# Designing a minibinder for a Pseudomonas DUF1652 domain-containing protein

Target sequence: MLSHLELRHLFESAFLPTECKCTVSSDRTISIQLINPRTRKVEVSRSAVPISGLTSSRAIANLVAELKEELRIWPIAHQDLRHNRR

Starting binder: NELEKEFEKIRKQNITPEEREQLFALRLVLMGIADGDDDKDFLRWIIKQIMENFPDNKEFQEFLEKLEKKIQ

Predicted starting complex, target first:
């Protein structure tokens, strides 16, 4: 089982260059925020994720994959439309 | 710790977005080995995916083979 510090470091490194703020709460949950480095806005947020559900490599990989898909769908698609060229 | 030293050598290489994803996957494998994670088939599958992405890096292939042995 990962410590709270190890779990936080894992998530904070998983999304670079996108900033990830991971906060561990006393009720044994984590909150994850993915922050756009240009705008400084929170693009994806998950709160109150139980640490008891993040005890395996598969569970962690699944959550990271989910968050990456949410990030790709939202901000990248809007940037492509803004660079309207031939 | 020989595994940690070899991981640091891999981290020093230039990193494309694809390689960055593989470093995260590799970190998951190292965590699973250290914690004694019972999802060994998943860890093996991750290793195979990484091996396919770095076919020409013999040092990296040897490192991945060492990790595979640790899982078994």
């Amino acid at each position: 089982m990962l410590s709270h510090l190890e779990l936080r470091h894992l998530f904070e490194s998983a999304f670079l260059p996108t900033e990830c703020k991971c906060t561990v709460s006393s009720d044994r949950t984590i909150s994850i925020q993915l922050i756009n480095p240009r705008t400084r806005k929170v693009e994806v947020s998950r709160s109150a994720v139980p640490i008891s559900g993040l005890t395996s490599s598969r569970a962690i990989a699944n959550l990271v994959a989910e968050l990456k898909e949410e990030l790709r769908i939202w901000p990248i698609a809007h940037q492509d439309l803004r660079h309207n060229r031939r | 710790n020989e595994l940690e030293k070899e991981f640091e050598k891999i981290r020093k290489q230039n990193i494309t977005p694809e390689e960055r994803e593989q470093l995260f996957a590799l970190r998951l494998v190292l965590m699973g080995i250290a914690d004694g994670d019972d999802d060994k088939d998943f860890l093996r599958w991750i290793i195979k995916q990484i091996m396919e992405n770095f076919p020409d890096n013999k040092e990296f292939q040897e490192f991945l083979e060492k990790l595979e042995k640790k899982i078994q």

Nothing here was tested at the bench: all structures and effects on binding are a model's predictions.

## Helix 2 and its neighbors

Problem 1. How does the starting binder respond to E21Q+L43W, in helices 2 and 3?

Solution. The pair is expected to hurt. Binder E21 only grazes target K68, as L43 does target S57, yet the variant has no reliable placement on the target. Lost charge or added bulk could be responsible. The start remains the parent, the best design so far.

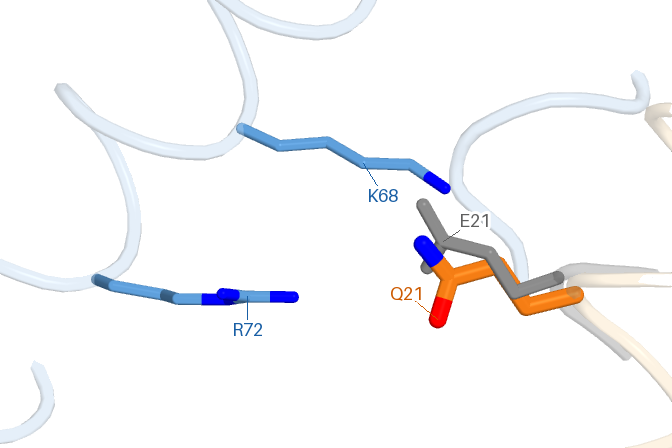
E21Q near target K68 and R72, overlaid on the parent's pose, with the old side chain gray, the new orange and target residues blue. In every panel, a dashed line is a polar contact in that particular model; the description keeps to bonds found in a majority of the models.

Problem 2. What follows from R27A+D35E, both in helix 2?

Solution. Binding is predicted to suffer. In the parent, R27 rests against target L10, and D35 hydrogen-bonds to the backbone of target M1. Alanine removes most of one side chain, while glutamate pushes the other's carboxylate farther out. The variant's docking is uncertain, and it is dropped.

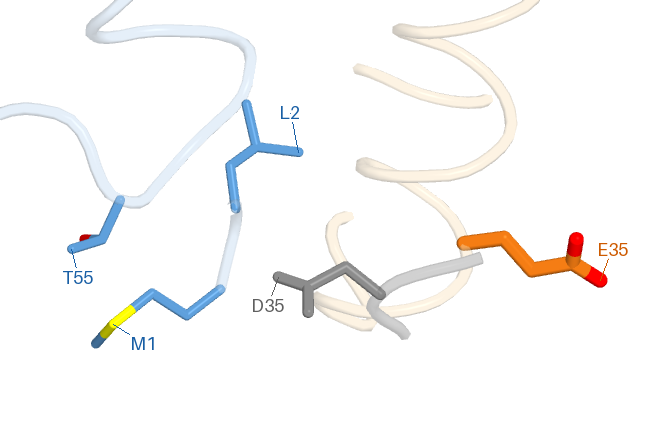
D35E on the parent's pose, beside target M1, L2 and T55.

Problem 3. What about F24S+D35S+F42Q, across helices 2 and 3?

Solution. This step is expected to hurt badly and is discarded. Binder F24 covers target L10, A14 and V64, while F42 lies against target S57, R58 and A61. No dependable pose emerges, plausibly because polar replacements cannot supply the rings' nonpolar surface. S35 may also fall short of target M1.

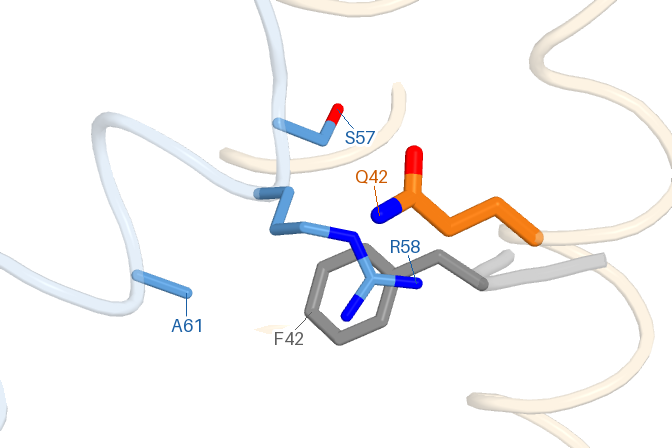
F42Q on the parent's pose, with target S57, R58 and A61.

Problem 4. How does R27Q+D39N fare, in helix 2 and the following loop?

Solution. It should hurt, by the model's estimate, so the parent stays. Binder D39 forms a salt bridge with target R58, which neutral asparagine cannot reproduce. R27's contact with target L10 is also at stake. With the pose unresolved, neither change can be singled out.

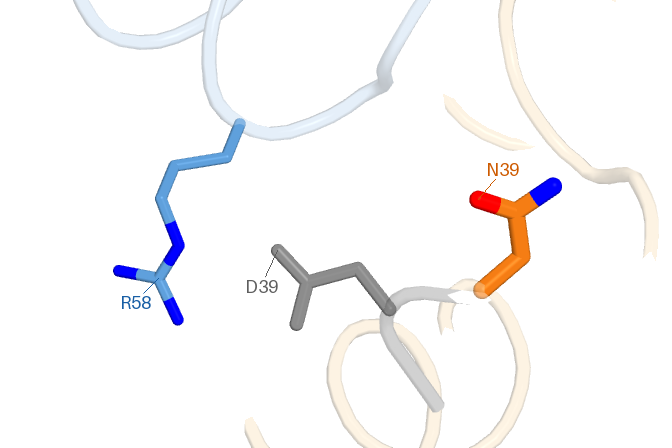
D39N on the parent's pose, near target R58.

Problem 5. What does E21L do alone in helix 2?

Solution. Predicted binding weakens, and the change is rejected. Replacing binder E21 is enough to leave the placement in doubt, despite its marginal contact with target K68. Attraction between opposite charges, which acts without close packing, may explain this.

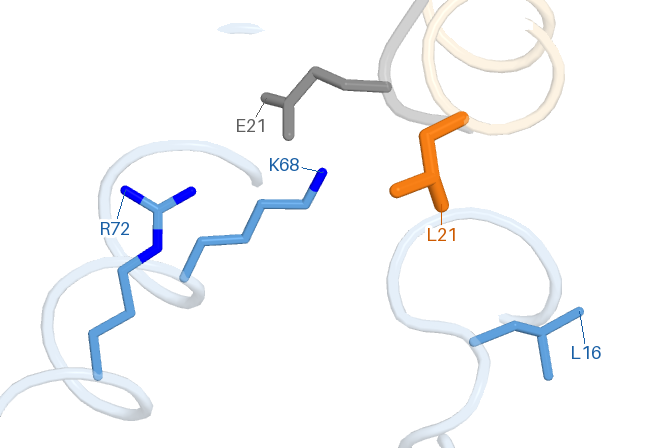
E21L on the parent's pose, near target L16, K68 and R72.

Problem 6. What happens with R20I+D35H, toward opposite ends of helix 2?

Solution. The pair is expected to help and makes the new parent. The binder shifts, with I20 meeting target L16 as arginine did, now as a fully nonpolar partner. H35 retains the contact and backbone hydrogen bond with target M1, and adds packing against target L2 and a hydrogen bond to target E6. Histidine offers both a flat surface and a hydrogen-bond donor, though I20 may share the credit.

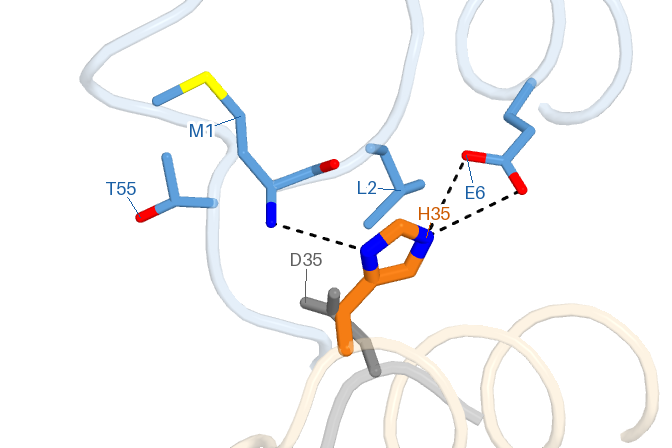
D35H with target M1, L2, E6 and T55.

## The middle of the interface and the loop after helix 2

Problem 7. What is the effect of R11K+M31N+D39L, in helix 1, helix 2 and the loop?

Solution. A large loss of affinity is predicted, and the parent stands. Binder R11 has no lasting target contact, but M31 lies against target L2 and E6, and D39 pairs with target R58. A shorter polar residue at 31 and an uncharged one at 39 could each explain why no convincing complex forms.

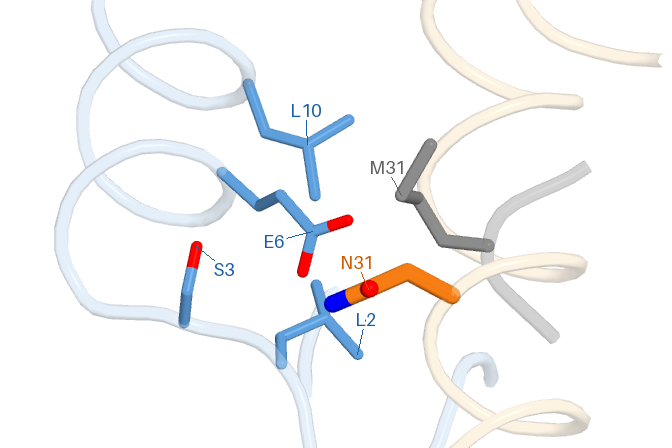
M31N on the parent's pose, with target L2, S3, E6 and L10.

Problem 8. Does the loop change D38P make a difference?

Solution. It is expected to help and is carried forward. Neither aspartate nor proline here touches the target consistently, so direct contacts do not explain the gain. The pose moves; perhaps proline restricts the loop in a shape that suits binder D37 and D39.

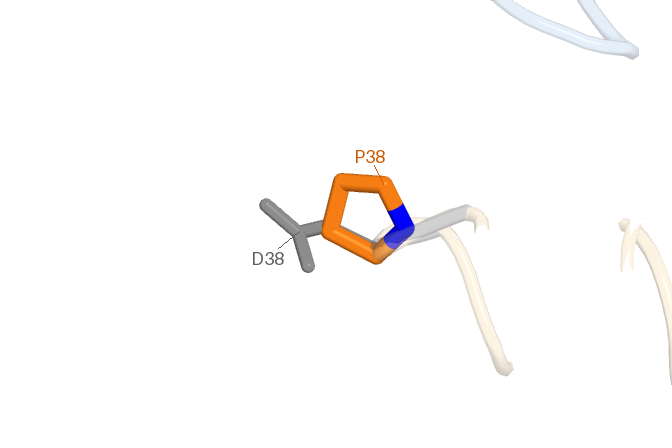
D38P, with no target residue close enough to draw.

Problem 9. How does helix 2 take L30V+M31L+A34M?

Solution. Modelled binding improves, and all three changes enter the parent. Binder L31 keeps methionine's contacts with target L2 and E6 and also reaches target L10, suggesting that branched leucine fits this patch well. M34 newly brushes target E6, while position 30 stays out of steady contact. Their contributions are not separated.

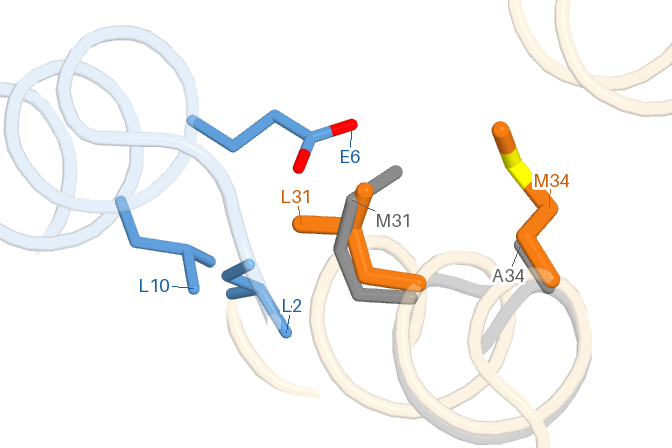
M31L+A34M with target L2, E6 and L10.

Problem 10. What comes of I20L+E21V+R27E, along helix 2?

Solution. These changes are expected to hurt and are not kept. Binder E27 replaces arginine's light touch on target L10 and S13 with hydrogen bonds to target H9 and S13 and packing against H9 and L10. Binder R11 also bonds to H9, and L28 picks up L10. However, L20 loses isoleucine's contacts with target A14 and L16, and V21 gives up the charge near target K68. Those losses apparently outweigh the gains.

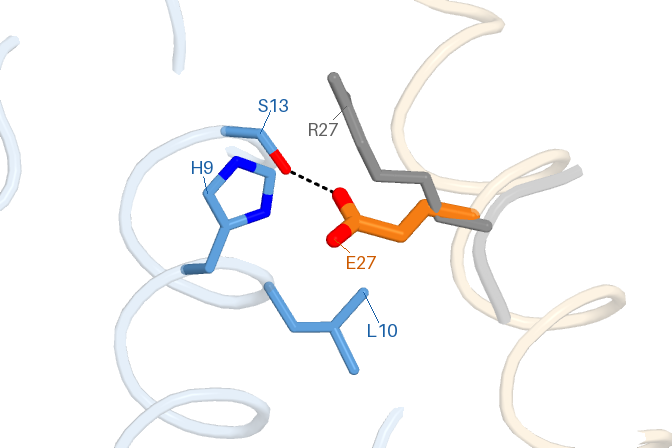
R27E with target H9, L10 and S13.

Problem 11. What does E21F+L31M+D39Y do to helix 2 and the loop?

Solution. The model expects it to hurt severely, leaving the parent in place. Aromatic rings replace the binder's acids near target K68 and R58, and methionine displaces the leucine that spans target L2, E6 and L10. No trustworthy pose results. Since earlier parents dock with M31, the missing charges are the likelier cause.

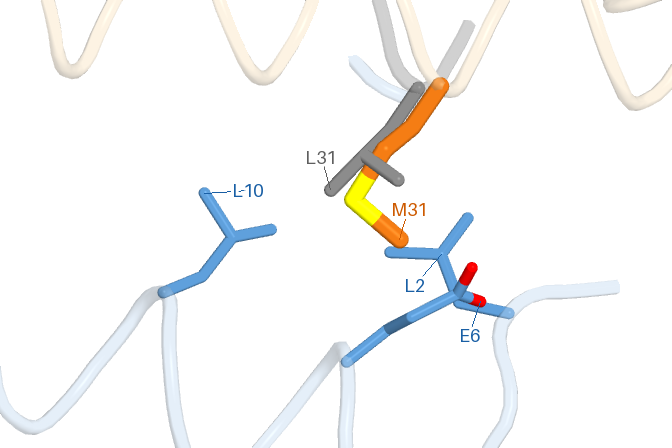
L31M on the parent's pose, with target L2, E6 and L10.

## The supporting helices and the binding face

Problem 12. How does F7Y+N14P+I50T, in helices 1 and 3, compare with the parent?

Solution. It is expected to hurt and is set aside. None of these positions contacts the target steadily, before or after, yet binder I20 loses target A14. Proline in a helix, or added polarity within the fold, may disturb the binding face indirectly.

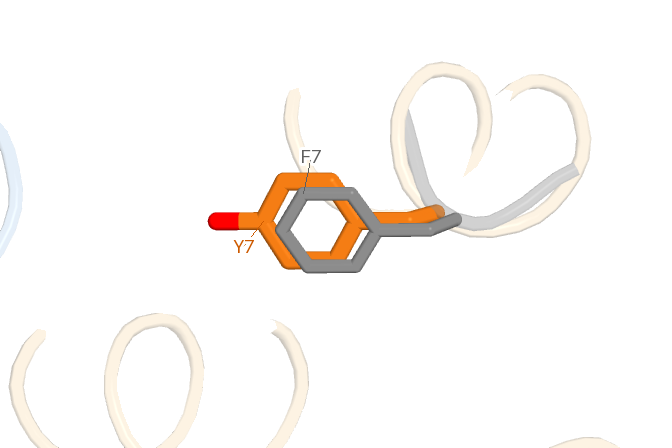
F7Y, with the old binder overlaid on the new pose and no target residue close enough to draw.

Problem 13. What results from L31A+H35N+W45K, in helices 2 and 3?

Solution. Predicted binding falls sharply, so the parent is retained. Binder A31 loses target E6 and only skims L2 and L10. N35 still touches target M1 and L2 but lacks histidine's hydrogen bonds, and binder I20 leaves target A14 and L16. New contacts, from binder L28's backbone to target S57 and from D37 to target S56, do not compensate. Position 45 makes no steady target contact, though losing tryptophan could affect the fold.

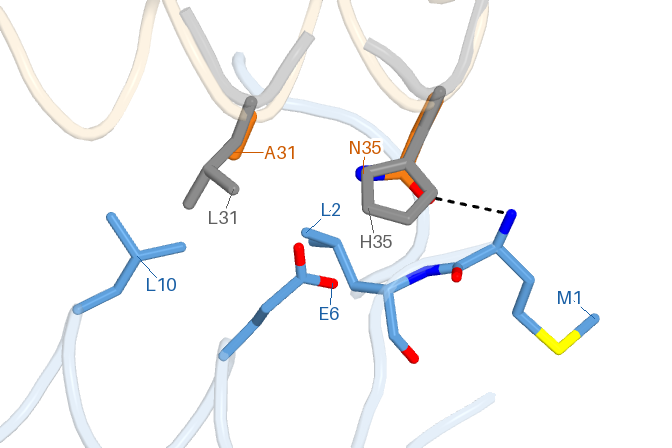
H35N+L31A with target M1, L2, E6 and L10.

Problem 14. What about N1S+E4M+I46V, at the binder's N terminus and in helices 1 and 3?

Solution. Together they are expected to help, and the variant becomes the parent. None has a stable target contact in either form. Binder L28 trades target A61 for L10, hinting at a subtle repacking, but the contacts offer no firm explanation.

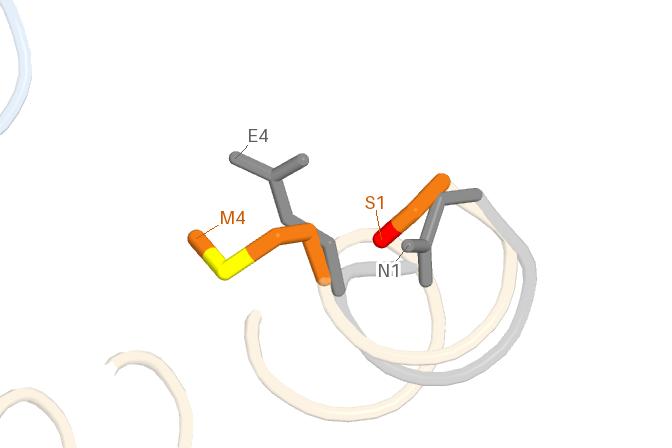
E4M+N1S, with no target residue close enough to draw.

## The loops and the nonpolar patch

Problem 15. What does the loop change D37I do?

Solution. On its own it is expected to hurt greatly, and it is rejected. Binder D37 hydrogen-bonds to both the backbone and the side chain of target S57. Isoleucine's side chain can do neither, and the pose becomes unreliable, suggesting that these bonds anchor the loop.

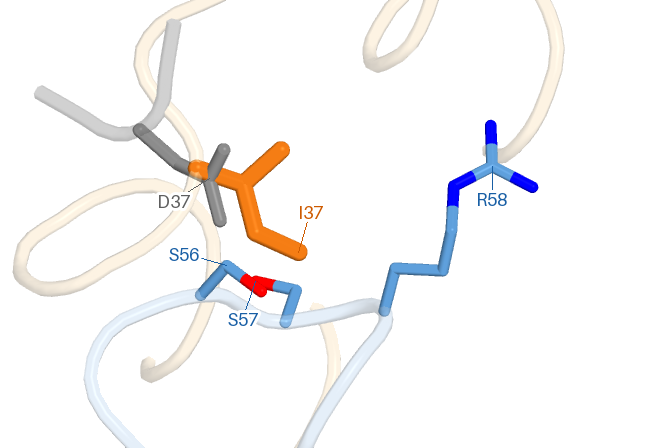
D37I on the parent's pose, with target S56, S57 and R58.

Problem 16. How does T16S, in the loop before helix 2, fare?

Solution. Predicted binding is essentially unchanged, and the parent keeps T16. Both residues are small and carry a hydroxyl, and neither holds a contact with the target.

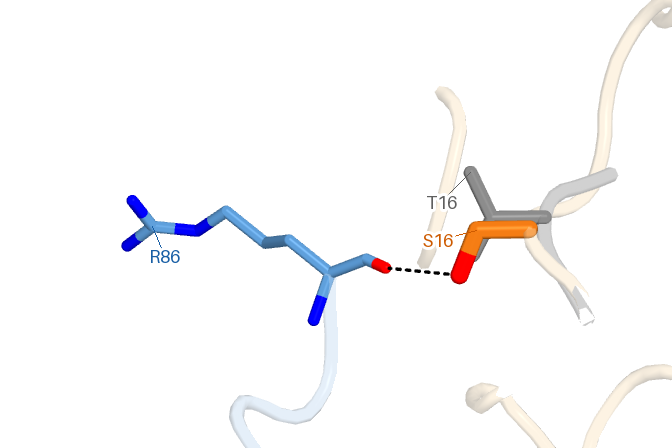
T16S with target R86.

Problem 17. What is the outcome of F24I+L28I+L31A in helix 2?

Solution. The combination is expected to hurt a great deal and is dropped. Binder I24 keeps target A14 but loses L10 and V64, while A31 retains only target L2. I28 preserves leucine's contacts with target L10, S57 and I60 and adds A61. The binder shifts, and I20 loses target A14 and L16. The smaller side chains at 24 and 31 probably leave the patch underfilled.

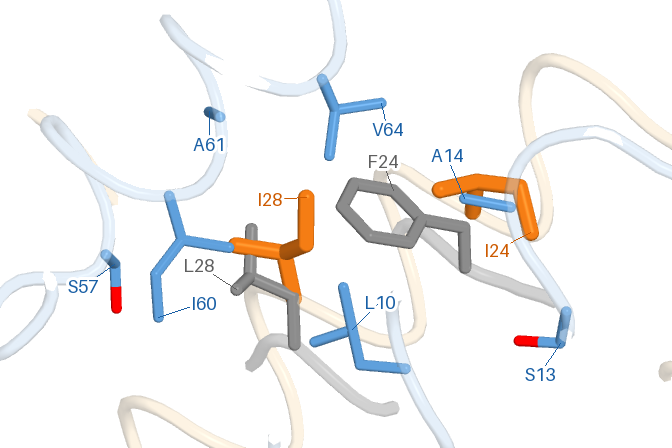
L28I+F24I with target L10, S13, A14, S57, I60, A61 and V64.

## What this target wants

The best design comes from step 14 and carries N1S+E4M+R20I+L30V+M31L+A34M+D35H+D38P+I46V. It is predicted to bind far better than the start, with a confidently modelled interface.

Final binder: SELMKEFEKIRKQNITPEEIEQLFALRLVVLGIMHGDPDKDFLRWVIKQIMENFPDNKEFQEFLEKLEKKIQ

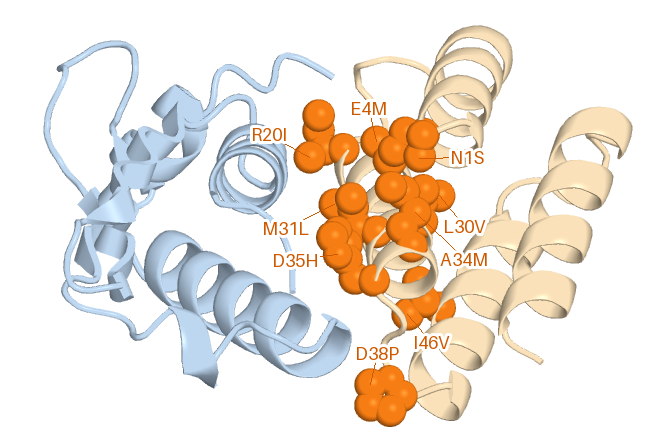
The final complex, with the target pale blue, the binder pale orange and side chains that differ from the start as orange spheres.

The predictions favor a well-filled nonpolar stripe on binder helix 2: I20 against target A14 and L16, aromatic F24 over L10, A14 and V64, L28 against L10, S57 and I60, and L31 against L2, E6 and L10. Binder R27 borders target L10, and F42 adds a ring against target S57, R58 and A61.

Around this stripe they favor matched polar groups: binder H35 bonding to target M1 and E6, D37 to target S57, and acidic D39 and E21 by target R58 and K68. Proline is preferred at 38. Among these preferences, only E21, D37 and P38 are supported by single changes.

The model disfavors removing those acids, shrinking the stripe's side chains or making them polar, and gaining peripheral hydrogen bonds at the expense of the packing at position 20.